Student: The target is polynucleotide kinase, with this sequence: MDQQVNEEVVVYLDIDGVLNTQDDHMEWRTDKNSHLYRVSPYNRGDFVSNHRLSLLREWLKKHDAKVVVISSWVVLRDTGKMICDFLELPYHSEAYDTGGGKSRGTGVLRHVADHNIHRWVVLDDAKCMHDHDEVLLRHLVHIKGGLNESYLEEADFIL

The starting binder is: NKEEKMALALLEWNVKMAFKAMVDATNDEIEEVRKEMEENGPTEETRARLAALRQRLAQLREAYQEIMGAFDEMFAQ

Modelled complex:
């Protein structure tokens, strides 16, 4: 079978530090604006900002993009599919590695190669997991202080 | 009171980050063992190491759920 160029867009998504911050957590727990946050049914301490989530969902729709969750939220029986279902994100497939070291970035490269993905970005606050490879770094949106419109503009540039 | 809630929330966040860091480190060790097994085939030693690391993940998850549950109860007062 001749190769078709795979035009699908894939986001390799971390969650902590991307869809939530310490400030978000403080706001959630002090009851002032708890309605602005969505709490995981799988792990009590896991939550996201609905605002950051809506920014991501709008961006994903704009690009017809799908998500591979590379977060430590994926542990034991908790899968990327379960997380995407909870967050109402378009699921692509499971990550090869959700670890905290350079193996996460290596897992992304393996996933990209295996699925023949040409248009992809990594949304992660942990640059050190991706900085051992020039291709990874060119695809990394290094987020500090949570996802916002400016970081999504960086993602547009990378695609 | 409000000051107590803020202190509790900050403590919860720091505890959560510490647990996430331990999970991340354990997953890294698991991946290192898996790569060794793929390259050189599984051995009794690598199988035992992998089992121990998976048990550590399970223990971390259980501890995390218990502690986060305690925080939930404190915030629900």
């Amino acid at each position: 079978m001749d190769q078709q160029v795979n035009e699908e867009v894939v986001v390799y998504l971390d969650i902590d530090g991307v869809l939530n911050t310490q400030d978000d957590h403080m706001e959630w727990r002090t009851d002032k604006n708890s309605h602005l946050y969505r709490v995981s049914p799988y792990n009590r301490g896991d939550f996201v900002s609905n605002h950051r989530l809506s920014l991501l969902r709008e961006w994903l729709k704009k690009h017809d993009a799908k998500v591979v969750v590379i977060s430590s939220w994926v542990v034991l029986r908790d899968t990327g599919k379960m997380i995407c279902d909870f967050l109402e994100l378009p699921y692509h497939s499971e990550a090869y590695d959700t670890g905290g070291g350079k193996s996460r970035g290596t897992g992304v490269l393996r996933h990209v190669a295996d699925h023949n993905i040409h248009r992809w970005v990594v949304l992660d606050d942990a640059k050190c997991m991706h900085d051992h490879d020039e291709v990874l770094l060119r695809h990394l949106v290094h987020i500090k202080g949570g996802l916002n419109e400016s970081y999504l503009e960086e993602a547009d540039f990378i695609l | 009171n409000k000051e107590e809630k803020m202190a509790l929330a900050l403590l919860e966040w720091n505890v959560k980050m510490a647990f996430k860091a331990m999970v991340d480190a354990t997953n890294d060790e698991i991946e290192e063992v898996r790569k060794e097994m793929e390259e050189n085939g599984p051995t009794e030693e690598t199988r035992a190491r992998l089992a121990a690391l998976r048990q550590r993940l399970a223990q971390l998850r259980e501890a995390y759920q218990e502690i986060m549950g305690a925080f939930d109860e404190m915030f629900a007062q």

Tutor: All structures and binding effects here are predicted from modelled interfaces, not measured.

Student: The first trial is E12→D + W13→K + F71→Y. Binder E12 contacts target H25 and R29, W13 lies against target T21, Q22, H25 and F47, and F71 grazes R29. What happens?

Tutor: A large predicted loss, with no reliable placement of the binder. Losing tryptophan's broad ring is a plausible cause, though the substitutions aren't separated.

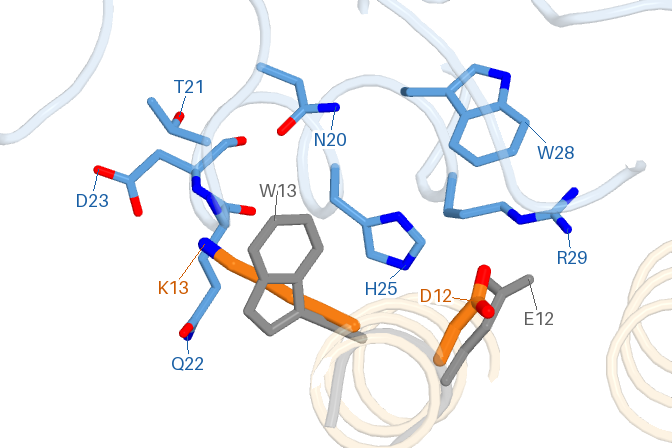
W13→K and E12→D on the parent's pose near target Q22, H25 and R29, with old side chains gray, new ones orange and target residues blue. These views use one predicted model apiece and draw its polar contacts as dashes; a bond that most other predictions lack is treated as absent in the text.

Student: What about A9→G + L10→I + R54→K? A9 and L10 rest on target M26, A9 also on R29, and R54 brushes target L76.

Tutor: It scores below the parent. I10 still meets M26, but G9 keeps only its backbone hydrogen bond to target H25, and K54 has no lasting contact. Glycine removes packing and may loosen the helix.

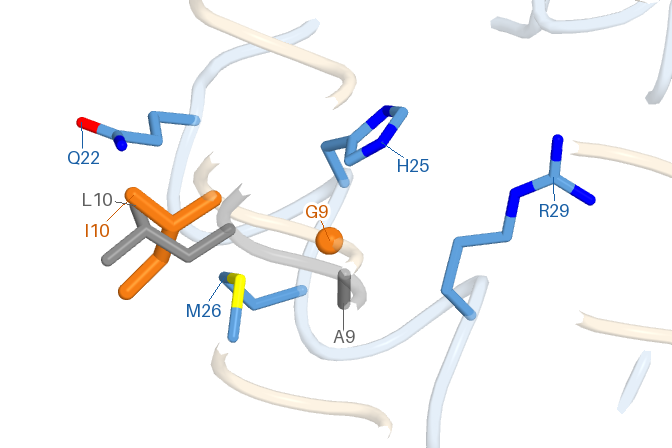
A9→G and L10→I beside target H25, M26 and R29.

Student: Next is M6→V + K16→F + G69→D. K16 pairs with target D16 and hydrogen-bonds to the G45 backbone; M6 and G69 hardly reach the target.

Tutor: This is predicted to impair binding. V6 meets target M26, D69 holds nothing, and F16 merely leans on G45. A ring cannot replace lysine's polar bonds, which probably matters in this acidic spot.

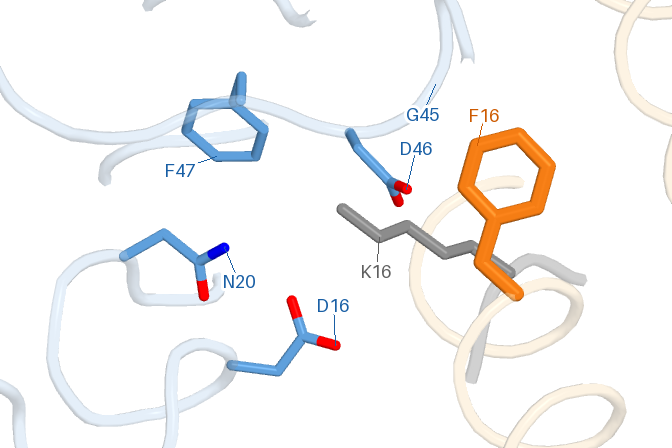
K16→F near target D16, G45 and D46.

Student: And N27→L + E31→D + F75→L? N27 skims target T98 and G99, E31 sits against the like-charged target D97, and F75 covers target R29.

Tutor: The prediction is level. L27 reaches target V75 and G99, L75 still covers R29, and D31 bonds to target S103. D31 remains near D97, so repulsion presumably persists.

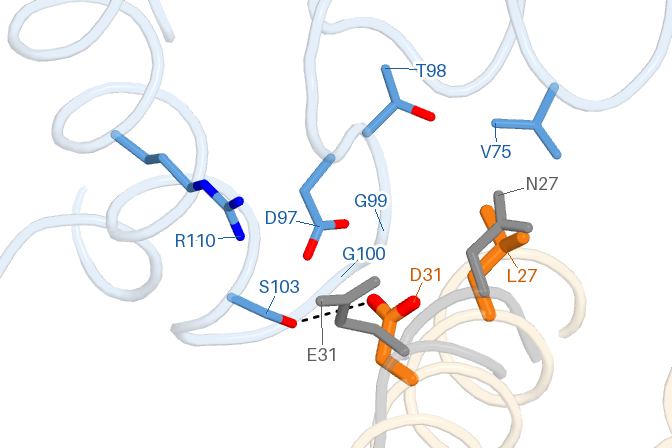
E31→D and N27→L near target V75, D97 and S103.

Student: How about A9→Q + W13→T + R61→W? A9 and W13 sit at the target helix carrying H25, while R61 pairs with target D78 near R77.

Tutor: It comes out far behind in the prediction. Q9 and T13 hydrogen-bond to H25, and W61 spreads over target N43 and V75 to R77, but the old ring's packing is gone. Both large losses remove W13, suggesting it is an anchor.

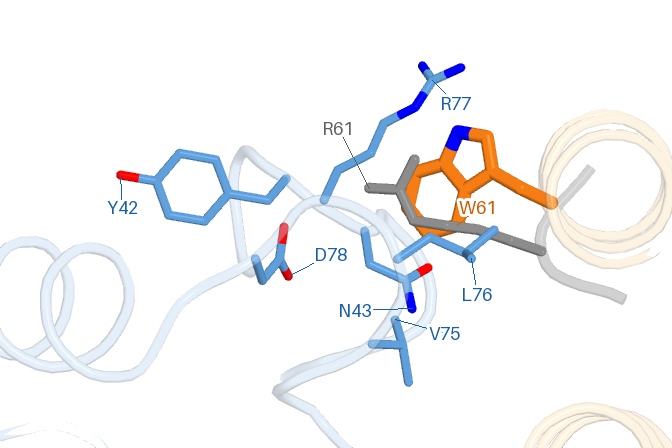
R61→W beside target N43, V75, L76 and R77.

Student: Then N27→Q + D28→L + E31→D? N27 has little contact, D28 bonds to the backbone of target G100 and G101, and both acids lie near target D97.

Tutor: A predicted gain, and this becomes the parent. The binder shifts: Q27 meets target K102 and S103, L28 meets M129, and D31 hydrogen-bonds to S103 and T106. Binder K20 trades target D46 for D14. Relieved repulsion and a new hydrophobic contact may explain it; E31→D already appeared in a level trial, so it seems insufficient alone.

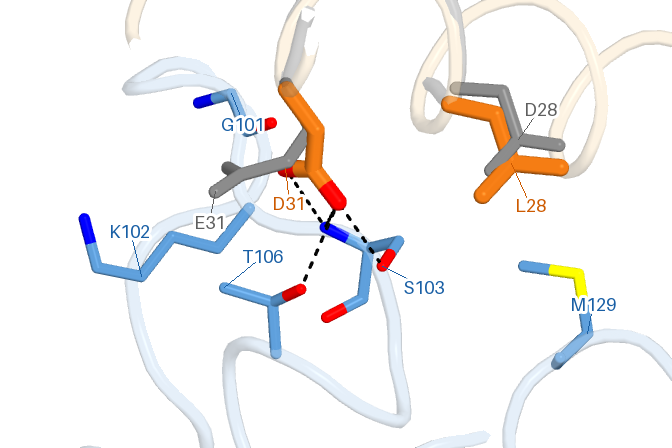
E31→D and D28→L near target S103, T106 and M129, with the old binder laid onto the new pose.

Student: What of K20→R + Y64→S + D72→A? K20 bridges target D14 and D125, Y64 touches target D46 and L76, and D72 pairs with target R44.

Tutor: They are predicted to improve binding, and all carry forward into the new parent. R20 keeps both salt bridges and adds target S72, S64 hydrogen-bonds to target R77, and A72 rests on R44 without the charge pair. Binder K16 gains a bridge to target D16. No single substitution can take the credit.

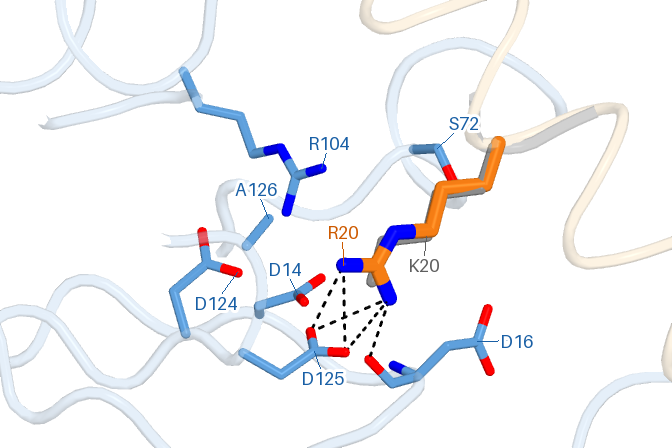
K20→R among target D14, D16, S72 and D125.

Student: Suppose M6→L + R20→K + G69→Q. R20 holds those target aspartates, M6 grazes target M26 and T30, and G69 is free.

Tutor: No real change is predicted. L6 meets T30, Q69 stays free, and K20 reproduces arginine's contacts. Either positive side chain seems to suit this acidic pocket.

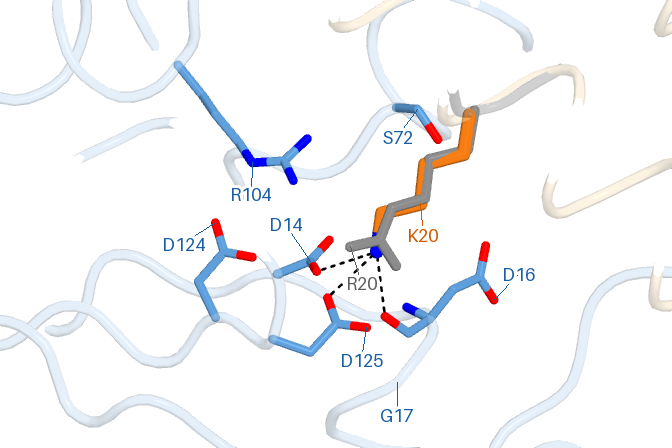
R20→K near target D14, D16 and D125.

Student: And L10→K + L60→N + R61→Y? L10 lies on target Q22 and M26, L60 brushes target L76, and R61 touches L76 and bonds to the V75 backbone.

Tutor: That scores below the parent. K10 keeps only M26, N60 disengages, and Y61 keeps L76 without the hydrogen bond. Binder V23 and S64 also lose packing there, so a disrupted fit around V75 and L76 may be responsible.

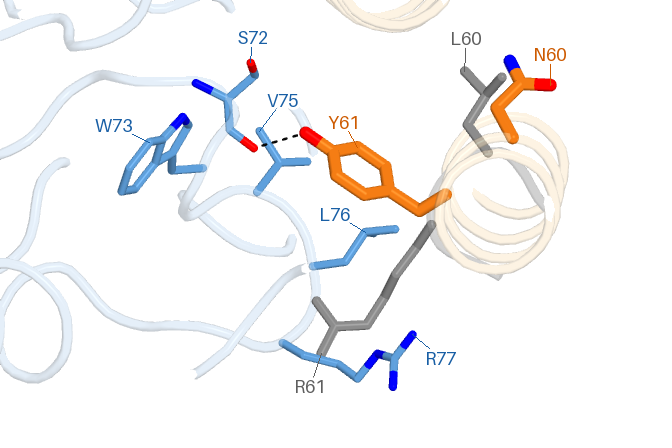
R61→Y and L60→N beside target V75 and L76.

Student: Next, K5→R + R34→D + S64→Y. K5 touches target T30, R34 pairs with target D97 near K102, and S64 contacts target L76 and R77.

Tutor: It ties in the prediction. R5 adds a bond to the target R29 backbone, D34 pairs with K102 instead, and Y64 regains target D46. With both charges nearby, position 34 can apparently carry either sign, and serine at 64 looks dispensable.

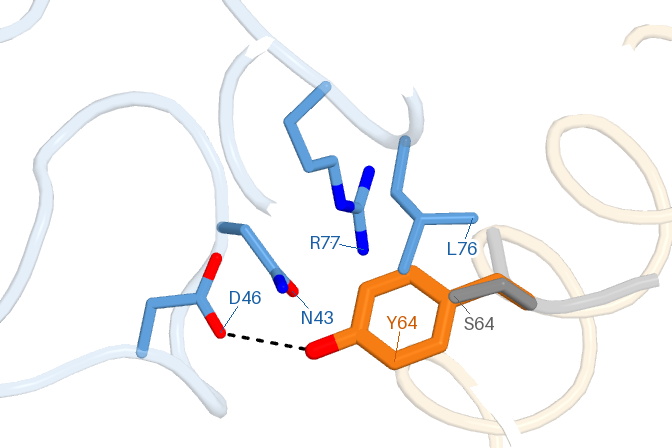
S64→Y near target D46, L76 and R77.

Student: What about M6→L + L10→Q + Q65→K? M6 and L10 face target M26, L10 also Q22, and Q65 bonds to the target L76 backbone.

Tutor: It scores alongside the parent. L6 settles on M26 and target T30, Q10 hydrogen-bonds to Q22 while keeping M26, and K65 lies against target R77. This partly polar edge seems to accept glutamine at 10.

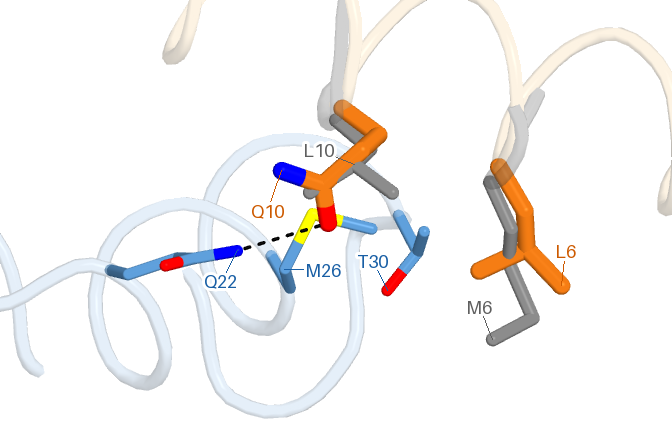
L10→Q and M6→L beside target Q22, M26 and T30.

Student: Now E12→S + R34→K + E73→L. E12 contacts target H25 and R29, R34 pairs with target D97, and E73 skims target R44.

Tutor: Predicted binding holds steady. S12 keeps a hydrogen bond to H25, K34 bonds to the target G101 backbone, and L73 is free. The lost salt bridges to R29 and D97 appear expendable.

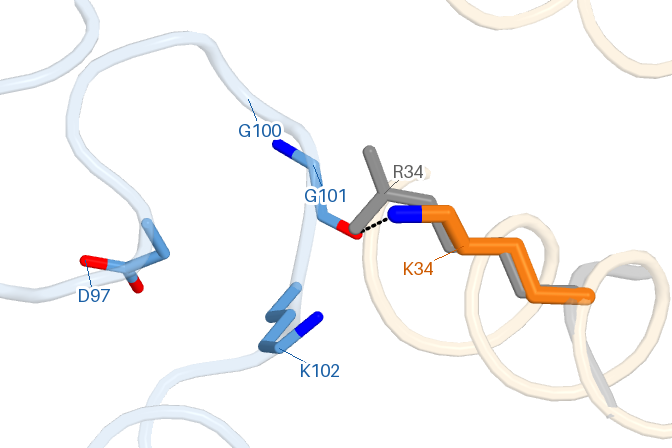
R34→K near target D97, G101 and K102.

Student: And R54→Q + A58→P + A72→S? R54 bonds to the target G100 backbone, A58 has no stable contact, and A72 touches target R44.

Tutor: Neither gain nor loss is predicted. Q54 and P58 stay off the target, while S72 bonds to the target G45 backbone, perhaps compensating. Proline usually strains a helix, and the contacts don't explain its tolerance here.

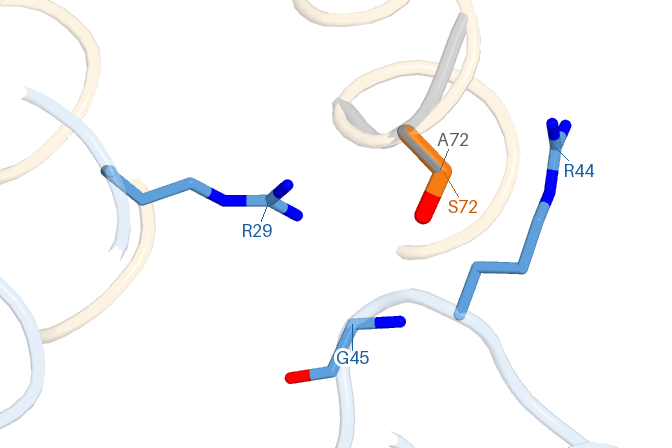
A72→S near target R44 and G45.

Student: How does E12→M + R20→I + R61→M fare? The old residues bond respectively to target H25 and R29, D14 and D125, and the V75 backbone.

Tutor: It comes out behind in the prediction. M12 lies on H25 and R29, I20 on target D16, and M61 on V75 and L76, all without those polar bonds. Leaving the acidic pocket without a positive partner is a likely cost, though not isolated.

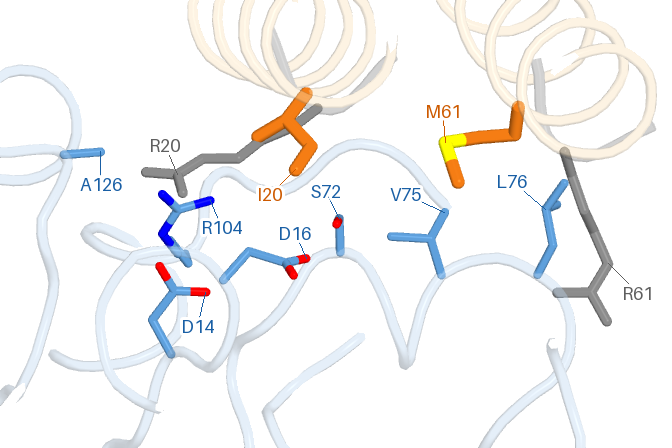
R20→I and R61→M near target D14, D16, V75 and L76.

Student: Consider M17→A + L60→Q + A72→R. M17 rests on target D16, L60 brushes target L76, and A72 meets target R44.

Tutor: A predicted loss. A17 loses its contact, Q60 still only brushes L76, and R72 lies against R44. Lost packing or adjacent positive charges could be responsible.

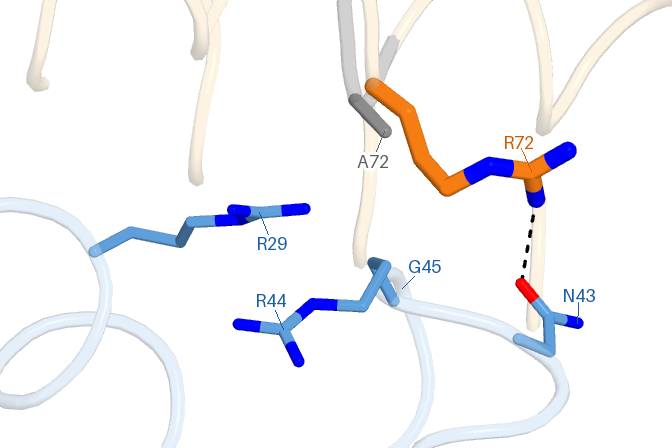
A72→R beside target R29 and R44.

Student: What about R34→Y + Q65→V + F75→W? R34 pairs with target D97, Q65 bonds to the target L76 backbone, and F75 covers target R29.

Tutor: The prediction is essentially unchanged. Y34 lies on target K102, V65 grazes L76, and W75 still covers R29. These positions seem permissive.

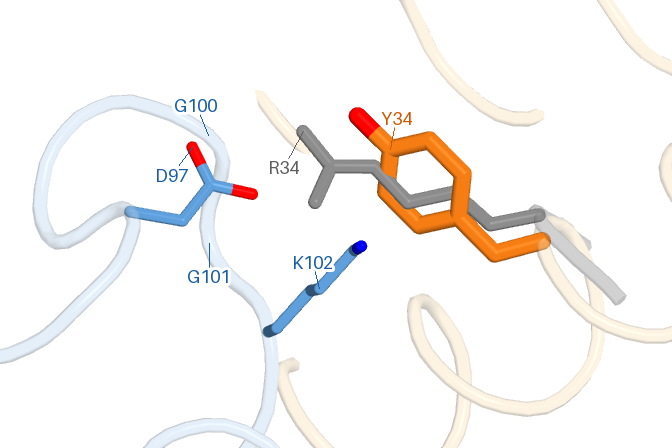
R34→Y near target D97 and K102.

Student: Which design is best overall?

Tutor: The one carrying N27→Q + D28→L + E31→D and K20→R + Y64→S + D72→A. It scores far above the start, with a confidently predicted interface: NKEEKMALALLEWNVKMAFRAMVDATQLEIDEVRKEMEENGPTEETRARLAALRQRLAQLREASQEIMGAFAEMFAQ

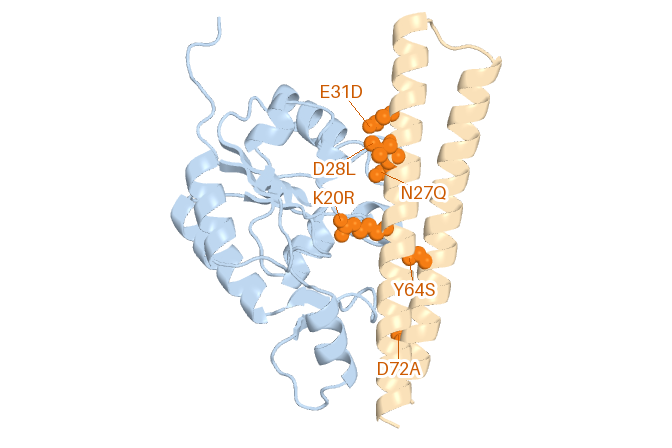
The final complex, target pale blue and binder pale orange, with side chains that differ from the start as orange spheres.

Student: So what does this target want from a binder?

Tutor: The predictions favor an interface carried mainly by the binder's first helix, though grouped substitutions make each assignment an inference. They favor tryptophan at 13 against target T21, Q22 and H25, alanine at 9, and methionine at 17. Target D14, D16 and D125 call for positive partners: lysine at 16, and lysine or arginine at 20. Q27, L28 and D31 work as a set, with leucine on target M129 and aspartate bonding to S103 and T106.

On the second helix, they favor arginine at 61 beside target V75 and L76, and a small residue at 72. Positions 6, 34, 64, 65 and 75 tolerate variety. The predictions argue against replacing W13, putting hydrophobic residues at 16 or 20, crowding acids near target D97, or setting arginine against target R44.